Mutating a nanobody against a RelE/ParE family toxin

The target was a type II toxin-antitoxin system toxin of the RelE/ParE family from Terriglobia, possibly a single domain of it, and the binder was a 122-residue nanobody. Every structure and outcome reflects a prediction model's reading of the interface rather than an experiment.

Target sequence: MDDAPEITVLQLPKFKAEATELIGTDGIEALAVYLIEHPDAGDVIPGSGGVRKLRWAAKGKGKRGGARIIYLYVVIAARVYLIRCYAKNVKTDLTADEKKQLRQIAAHLKGAQ

Starting nanobody: QVQLQESGGGLVQAGGSLRLSCAASGTKGRIIMMGWYRQAPGKERELVASIMEEERTHYADSVKGRFTISRDNAKNTVYLQMNSLKPEDTAVYYCAVLVSLSNDVFIFKRYWGQGTQVTVSS

The two are predicted to dock like this:
């Protein structure tokens, strides 16, 4: 156990604001527990510099429906950066500009290691 | 520095019971989850049970109905009551806590105990 780096989960400020609204503080904490165990669970977004998307749904709740988590797992640093959280129905795909912005964010976060 | 003190492991006959305890100290932040993992020789470590600060629980399918997790938030202590033990429950059991660090609400970090051996003989 001592040889494996421990995953640290960090929230960017925009993620915290969005996720608190959509899934609540308890939902964010449950997500952190999940991603520590499964940091590579989300699908890599092509062209984003390794940013991943993960579907995160509150079971059976009306207004909270499904949420999409945008995050970066930096393997060498053992860090998960929670970047964005938005409702599944509001945004289905990222534009080329949004992917470029994510690529820039990813490069910055990798350099901050 | 975070310290996790585990106790309660040992040798027990199949069908028997054990109660594991783990006290956490030295945390700089709020402990939002406490849990128990186990690792048998040659196998991957697996989550056995976890309990959130508001006491919502989760169990691995293999232990549901036999194991009960609880926590005492005043003592920062988590317990695992293990009933109807089977030889396949034999493993090193590790306590873990997830801390939301108090000077940066944006960071969650997990800390591990040293492990305690549980051996269930047939």

Numbering runs sequentially along each chain, without an antibody scheme. In the starting model, the nanobody's CDR3 lay along a target strand, with Phe106 and Phe108 making backbone hydrogen bonds to target Gln11 and Val9. The binder's Ile32, Met33, Met52 and Leu98 covered a helical face spanning target Glu29 to Ile36. Binder Arg30 formed a salt bridge with target Glu29, and Arg110 with target Glu6 and Glu37. Each step mutated the best design so far, called the template, and was compared with it.

Step 1. The I107H form was predicted to grip the target about as tightly as the template. In CDR3, Ile107 had rested against target Leu10, whereas histidine hydrogen-bonded to target Glu6 as the binder repositioned. The polar contact may have offset the lost hydrophobic one, and the template was unchanged.

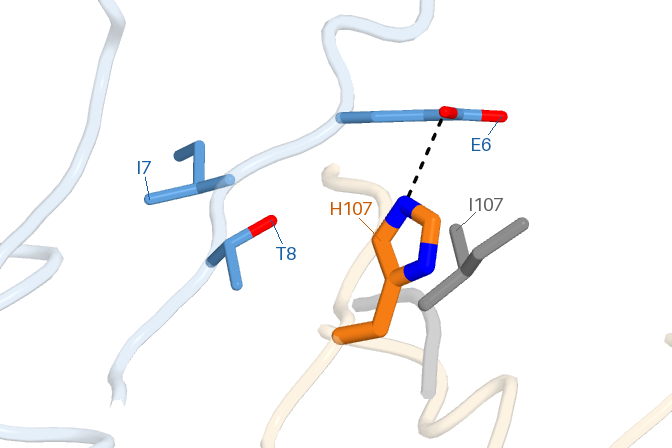
I107H near target Glu6, Ile7 and Thr8, with the old binder laid onto the new pose, the old side chain gray, the new orange and target residues blue. The close-ups each come from a single predicted structure, whose polar contacts are dashed; only those that persist from model to model count as bonds in the text.

Step 2. The R30Y/R110L variant suffered a large loss of predicted affinity and was discarded. Arg30 in CDR1 and Arg110 in CDR3 had both paired with target glutamates, and without them the binder could not be placed reliably. Losing those positive charges was a plausible cause, although the mutations' separate effects were unresolved.

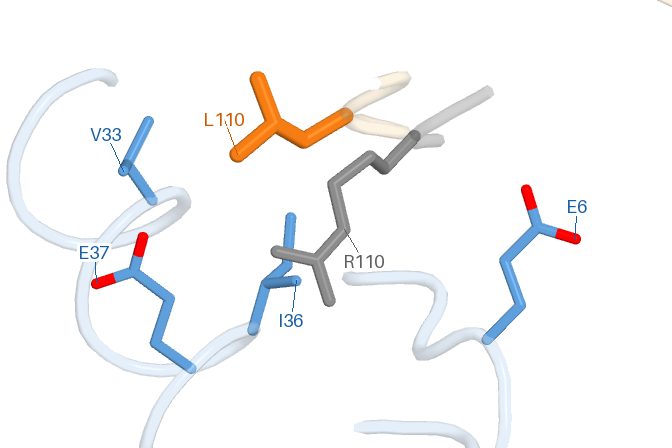
R110L with target Glu6, Val33, Ile36 and Glu37.

Step 3. The E54Q variant performed on par with the template in the prediction. In CDR2, Glu54 had sat near the similarly charged target Asp26, to which glutamine could hydrogen-bond. However, the binder moved and its Phe108 lost touch with target Gln11 and Glu29, perhaps cancelling the benefit. Glu54 stayed.

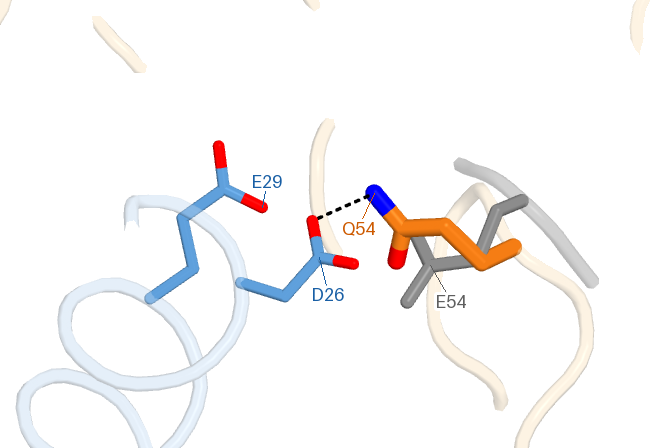
E54Q with target Asp26 and Glu29.

Step 4. The I32M form was expected to hold the target less tightly and was set aside. Ile32 in CDR1 had leaned on target Glu29, while methionine yielded no trustworthy arrangement of the complex. The longer, more flexible side chain may have fitted poorly there.

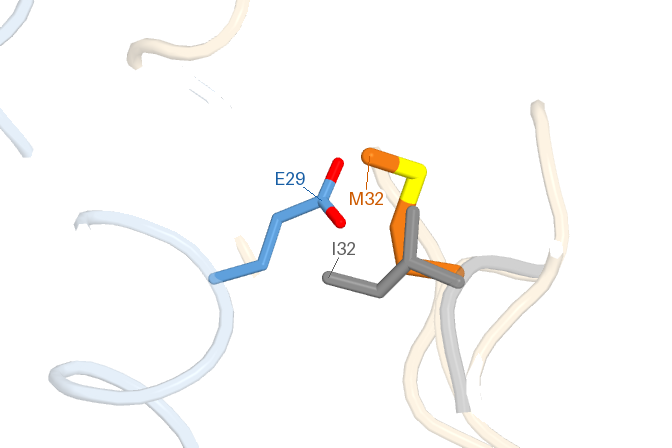
I32M beside target Glu29.

Step 5. The E53L/V105E variant gained greatly in predicted affinity and became the template. Position 53 in CDR2 made no lasting target contact with either side chain. In CDR3, Val105 had touched target Lys16, whereas Glu105 made a backbone hydrogen bond to target Gln11. Binder Leu98 also reached target Ala32, while Phe108 left target Glu29. An acid near Lys16 might be favorable, but no salt bridge appeared, and the gain could not be assigned to either mutation alone.

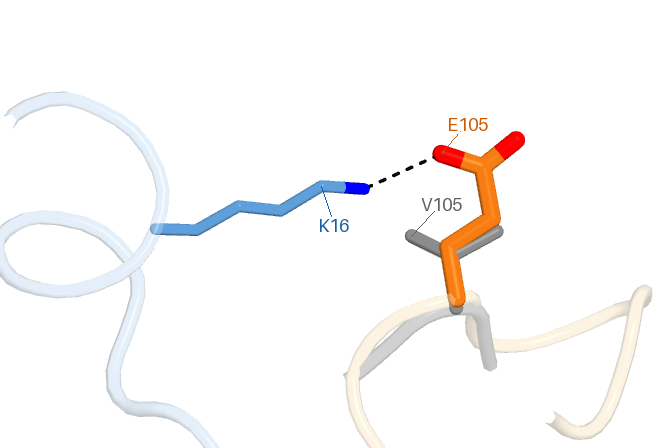
V105E near target Lys16.

Step 6. The L98N variant performed worse than the new template in the model and was not kept. Leu98 in CDR3 had covered target Ala32, Val33 and Ile36, of which asparagine reached only Val33. A short polar side chain was probably a poor match for this hydrophobic patch.

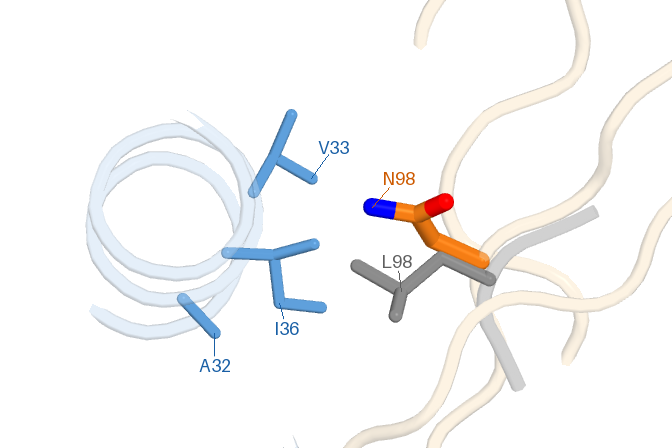
L98N with target Ala32, Val33 and Ile36.

Step 7. The R110I form was predicted to grip far less tightly, so arginine remained. Isoleucine preserved the contact with target Ile36 but could not form the salt bridges to target Glu6 and Glu37, and binder Met52 and Leu98 lost part of their hold on the helix. Hydrophobic contact alone apparently could not replace the charge.

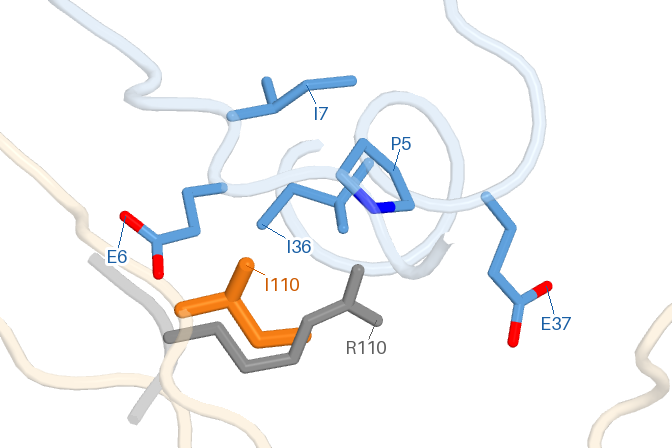
R110I with target Pro5, Glu6, Ile7, Ile36 and Glu37.

Step 8. The I107T/R110D variant lost much of its predicted affinity and was dropped. These CDR3 residues had contacted target Leu10 and the Glu6/Glu37 pair, respectively, and no dependable complex emerged after their replacement. Aspartate would be expected to repel the glutamates, though the threonine may also have contributed.

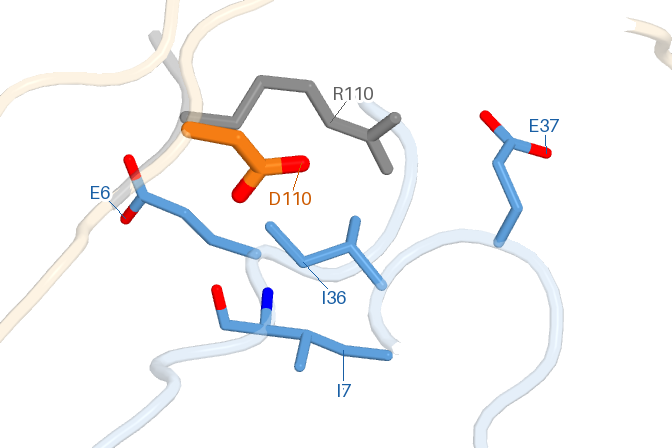
R110D with target Glu6, Ile7, Ile36 and Glu37.

Step 9. The E105R variant fared worse than the template in the prediction and was not adopted. The backbone hydrogen bond to target Gln11 disappeared, and arginine found no stable partner as the binder settled differently. Repulsion from nearby target Lys16 was one possible contribution.

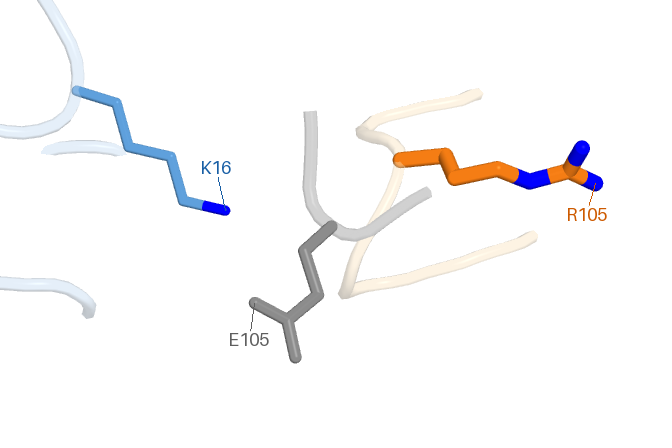
E105R near target Lys16.

Step 10. The R30K/F108Y form had a weaker modelled grip, leaving the template in place. Lys30 preserved the salt bridge to target Glu29. In CDR3, Tyr108 kept phenylalanine's contacts with target Val9, Gln11, Ile28 and Ala32, while also touching Glu29 and hydrogen-bonding to Gln11. These contacts did not explain the decline.

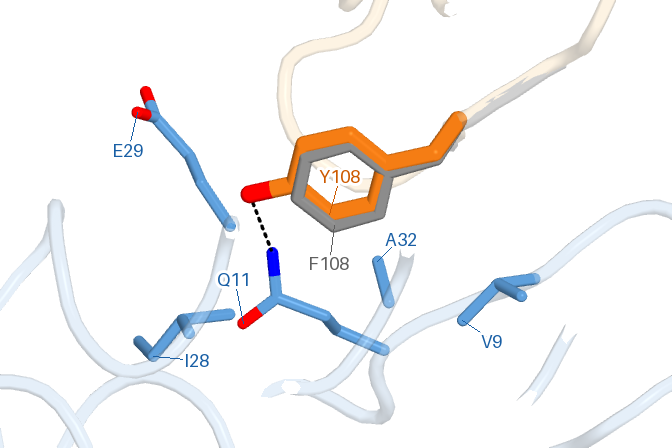
F108Y with target Val9, Gln11, Ile28, Glu29 and Ala32.

Step 11. The E105I variant lost predicted affinity by a wide margin, and glutamate was retained. Isoleucine kept the backbone hydrogen bond to target Gln11, although binder Leu98 slipped off target Ala32. The glutamate side chain therefore seemed to matter, but neither the contacts nor charge alone explained why isoleucine cost more than arginine.

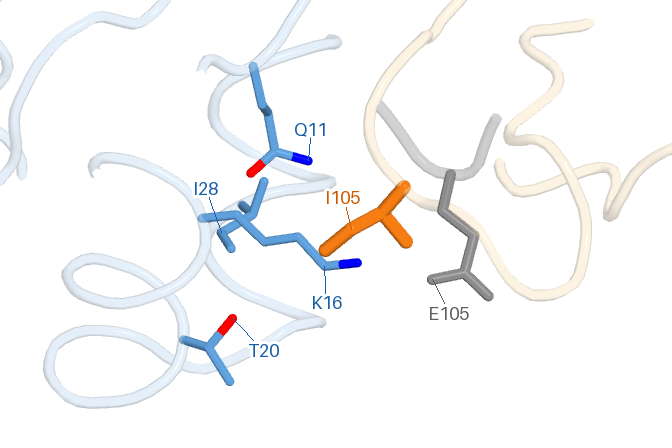
E105I with target Gln11, Lys16, Thr20 and Ile28.

Step 12. The R30K/F106I variant was computed to perform worse than the template and was rejected. This time Lys30 made no salt bridge with target Glu29. In CDR3, Ile106 maintained the backbone bond to target Gln11 but lacked phenylalanine's contact with target Lys16. Either loss could have been responsible.

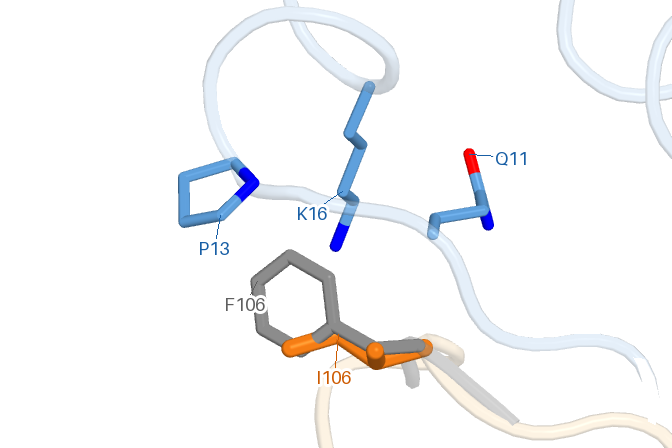
F106I with target Gln11, Pro13 and Lys16.

Step 13. The R110Y form was expected to bind far more loosely and was discarded. With tyrosine replacing the arginine that had linked target Glu6 and Glu37, the binder's placement became uncertain. Like the other replacements here, tyrosine lacked a positive charge, which was probably the common defect.

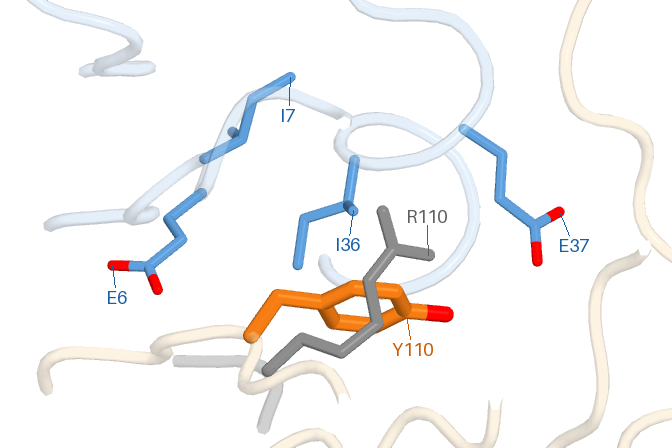
R110Y with target Glu6, Ile7, Ile36 and Glu37.

Step 14. The R30F variant showed a steep fall in predicted affinity, so Arg30 stayed. Phenylalanine gave up the salt bridge to target Glu29 without finding another partner, and binder Met52 and Leu98 both left target Val33. A new salt bridge from binder Arg56 to target Asp26 did not compensate. Arg30 may thus have helped seat its neighbors on the helix.

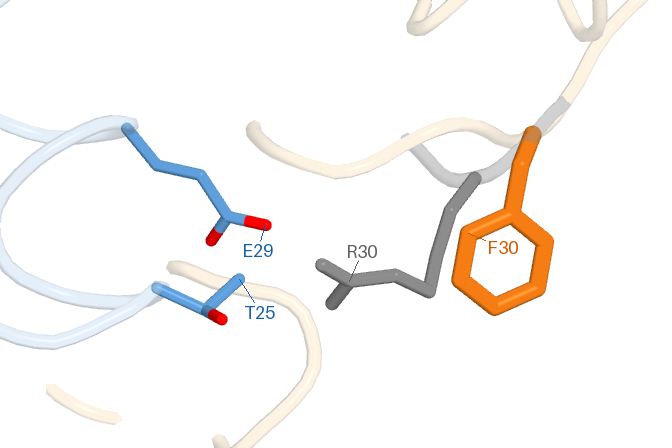
R30F with target Thr25 and Glu29.

Step 15. The L98M variant outperformed the template in the prediction and replaced it. Methionine touched the same target residues as leucine: Ala32, Val33 and Ile36. Its flexible, nonpolar chain may have fitted the patch more closely, although the contacts themselves showed no difference.

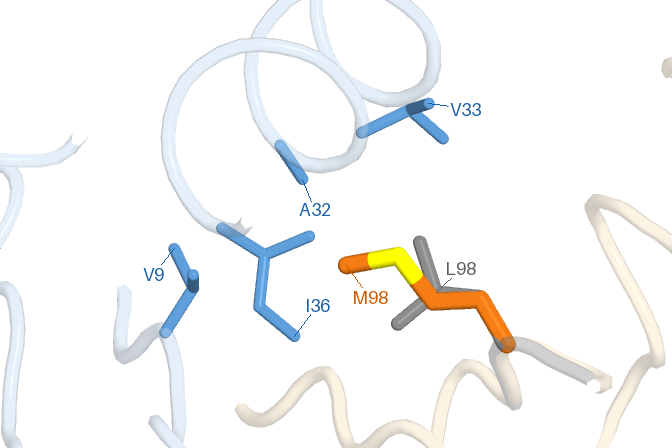
L98M with target Val9, Ala32, Val33 and Ile36.

Step 16. The R56V form was predicted to hold the target less firmly and was not carried forward. Arg56 in CDR2 had only grazed target Ala30 and Lys59, and valine made no persistent contact. Binder Phe108 also lost touch with target Gln11. The cause was unclear, though a positive charge near the acidic helix may have helped.

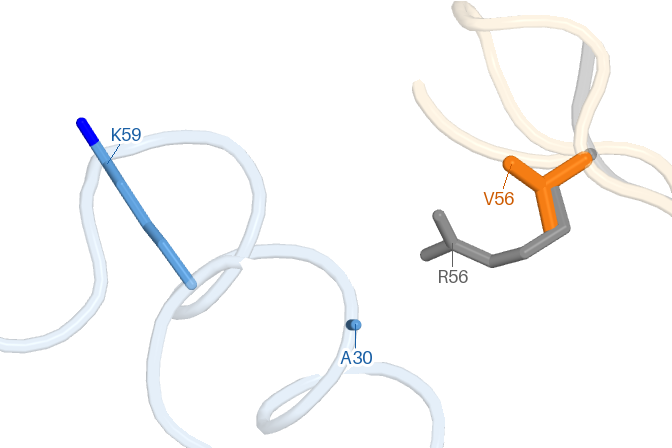
R56V with target Ala30 and Lys59.

Step 17. The I32V/F108Y variant lost a great deal of predicted affinity and was set aside. Val32 still touched target Glu29, and Tyr108 kept phenylalanine's contacts while also reaching Glu29. The contacts offered no explanation. Tyr108 had now appeared in two weakened variants, but never alone, so its role remained uncertain.

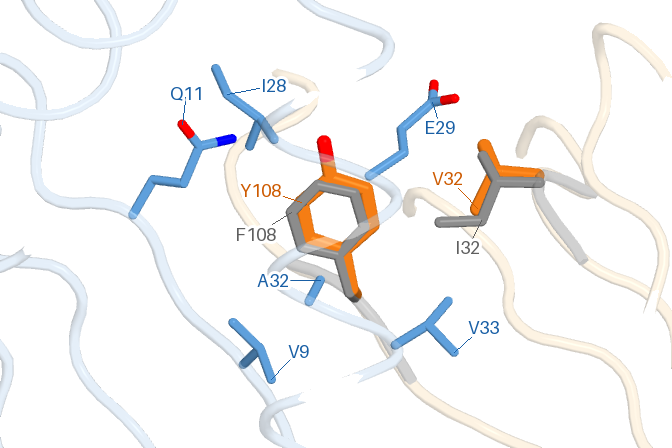
F108Y and I32V with target Val9, Gln11, Ile28, Glu29, Ala32 and Val33.

The best design overall came from step 15 and carried E53L, V105E and L98M. It was predicted to bind far better than the starting nanobody, with moderate confidence in the modelled interface.

Final nanobody: QVQLQESGGGLVQAGGSLRLSCAASGTKGRIIMMGWYRQAPGKERELVASIMLEERTHYADSVKGRFTISRDNAKNTVYLQMNSLKPEDTAVYYCAVMVSLSNDEFIFKRYWGQGTQVTVSS

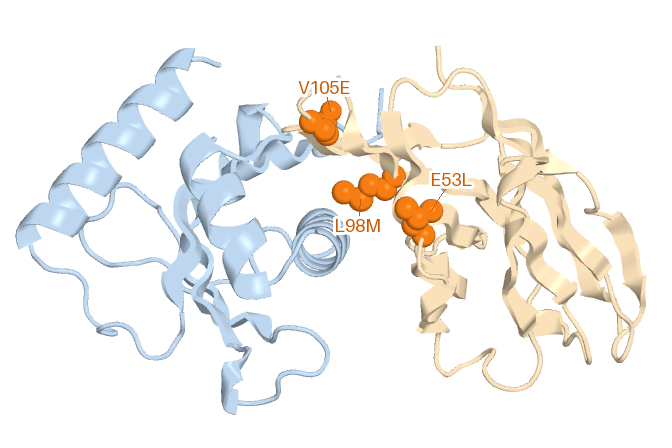
The whole final complex, with the target pale blue, the binder pale orange and side chains that differ from the start as orange spheres.

The predictions favored a binder that met the target's acidic residues with arginines, at position 110 for Glu6 and Glu37 and at position 30 for Glu29. Between them, they favored a sizeable nonpolar side chain at 98, preferably methionine, over target Ala32, Val33 and Ile36, with isoleucine at 32 against target Glu29. Along the target strand, the best models paired backbones through Phe106 and Phe108, although those rings were only ever changed alongside other mutations. Glutamate was preferred at 105, despite having no steady contact in the final model, and Arg56 was better left in place.

Histidine at 107 and glutamine at 54 were tolerated without benefit. The changes to avoid, on these predictions, were removing the positive charge at 30 or 110, putting a short polar residue at 98 or methionine at 32, and replacing Glu105 with isoleucine or arginine.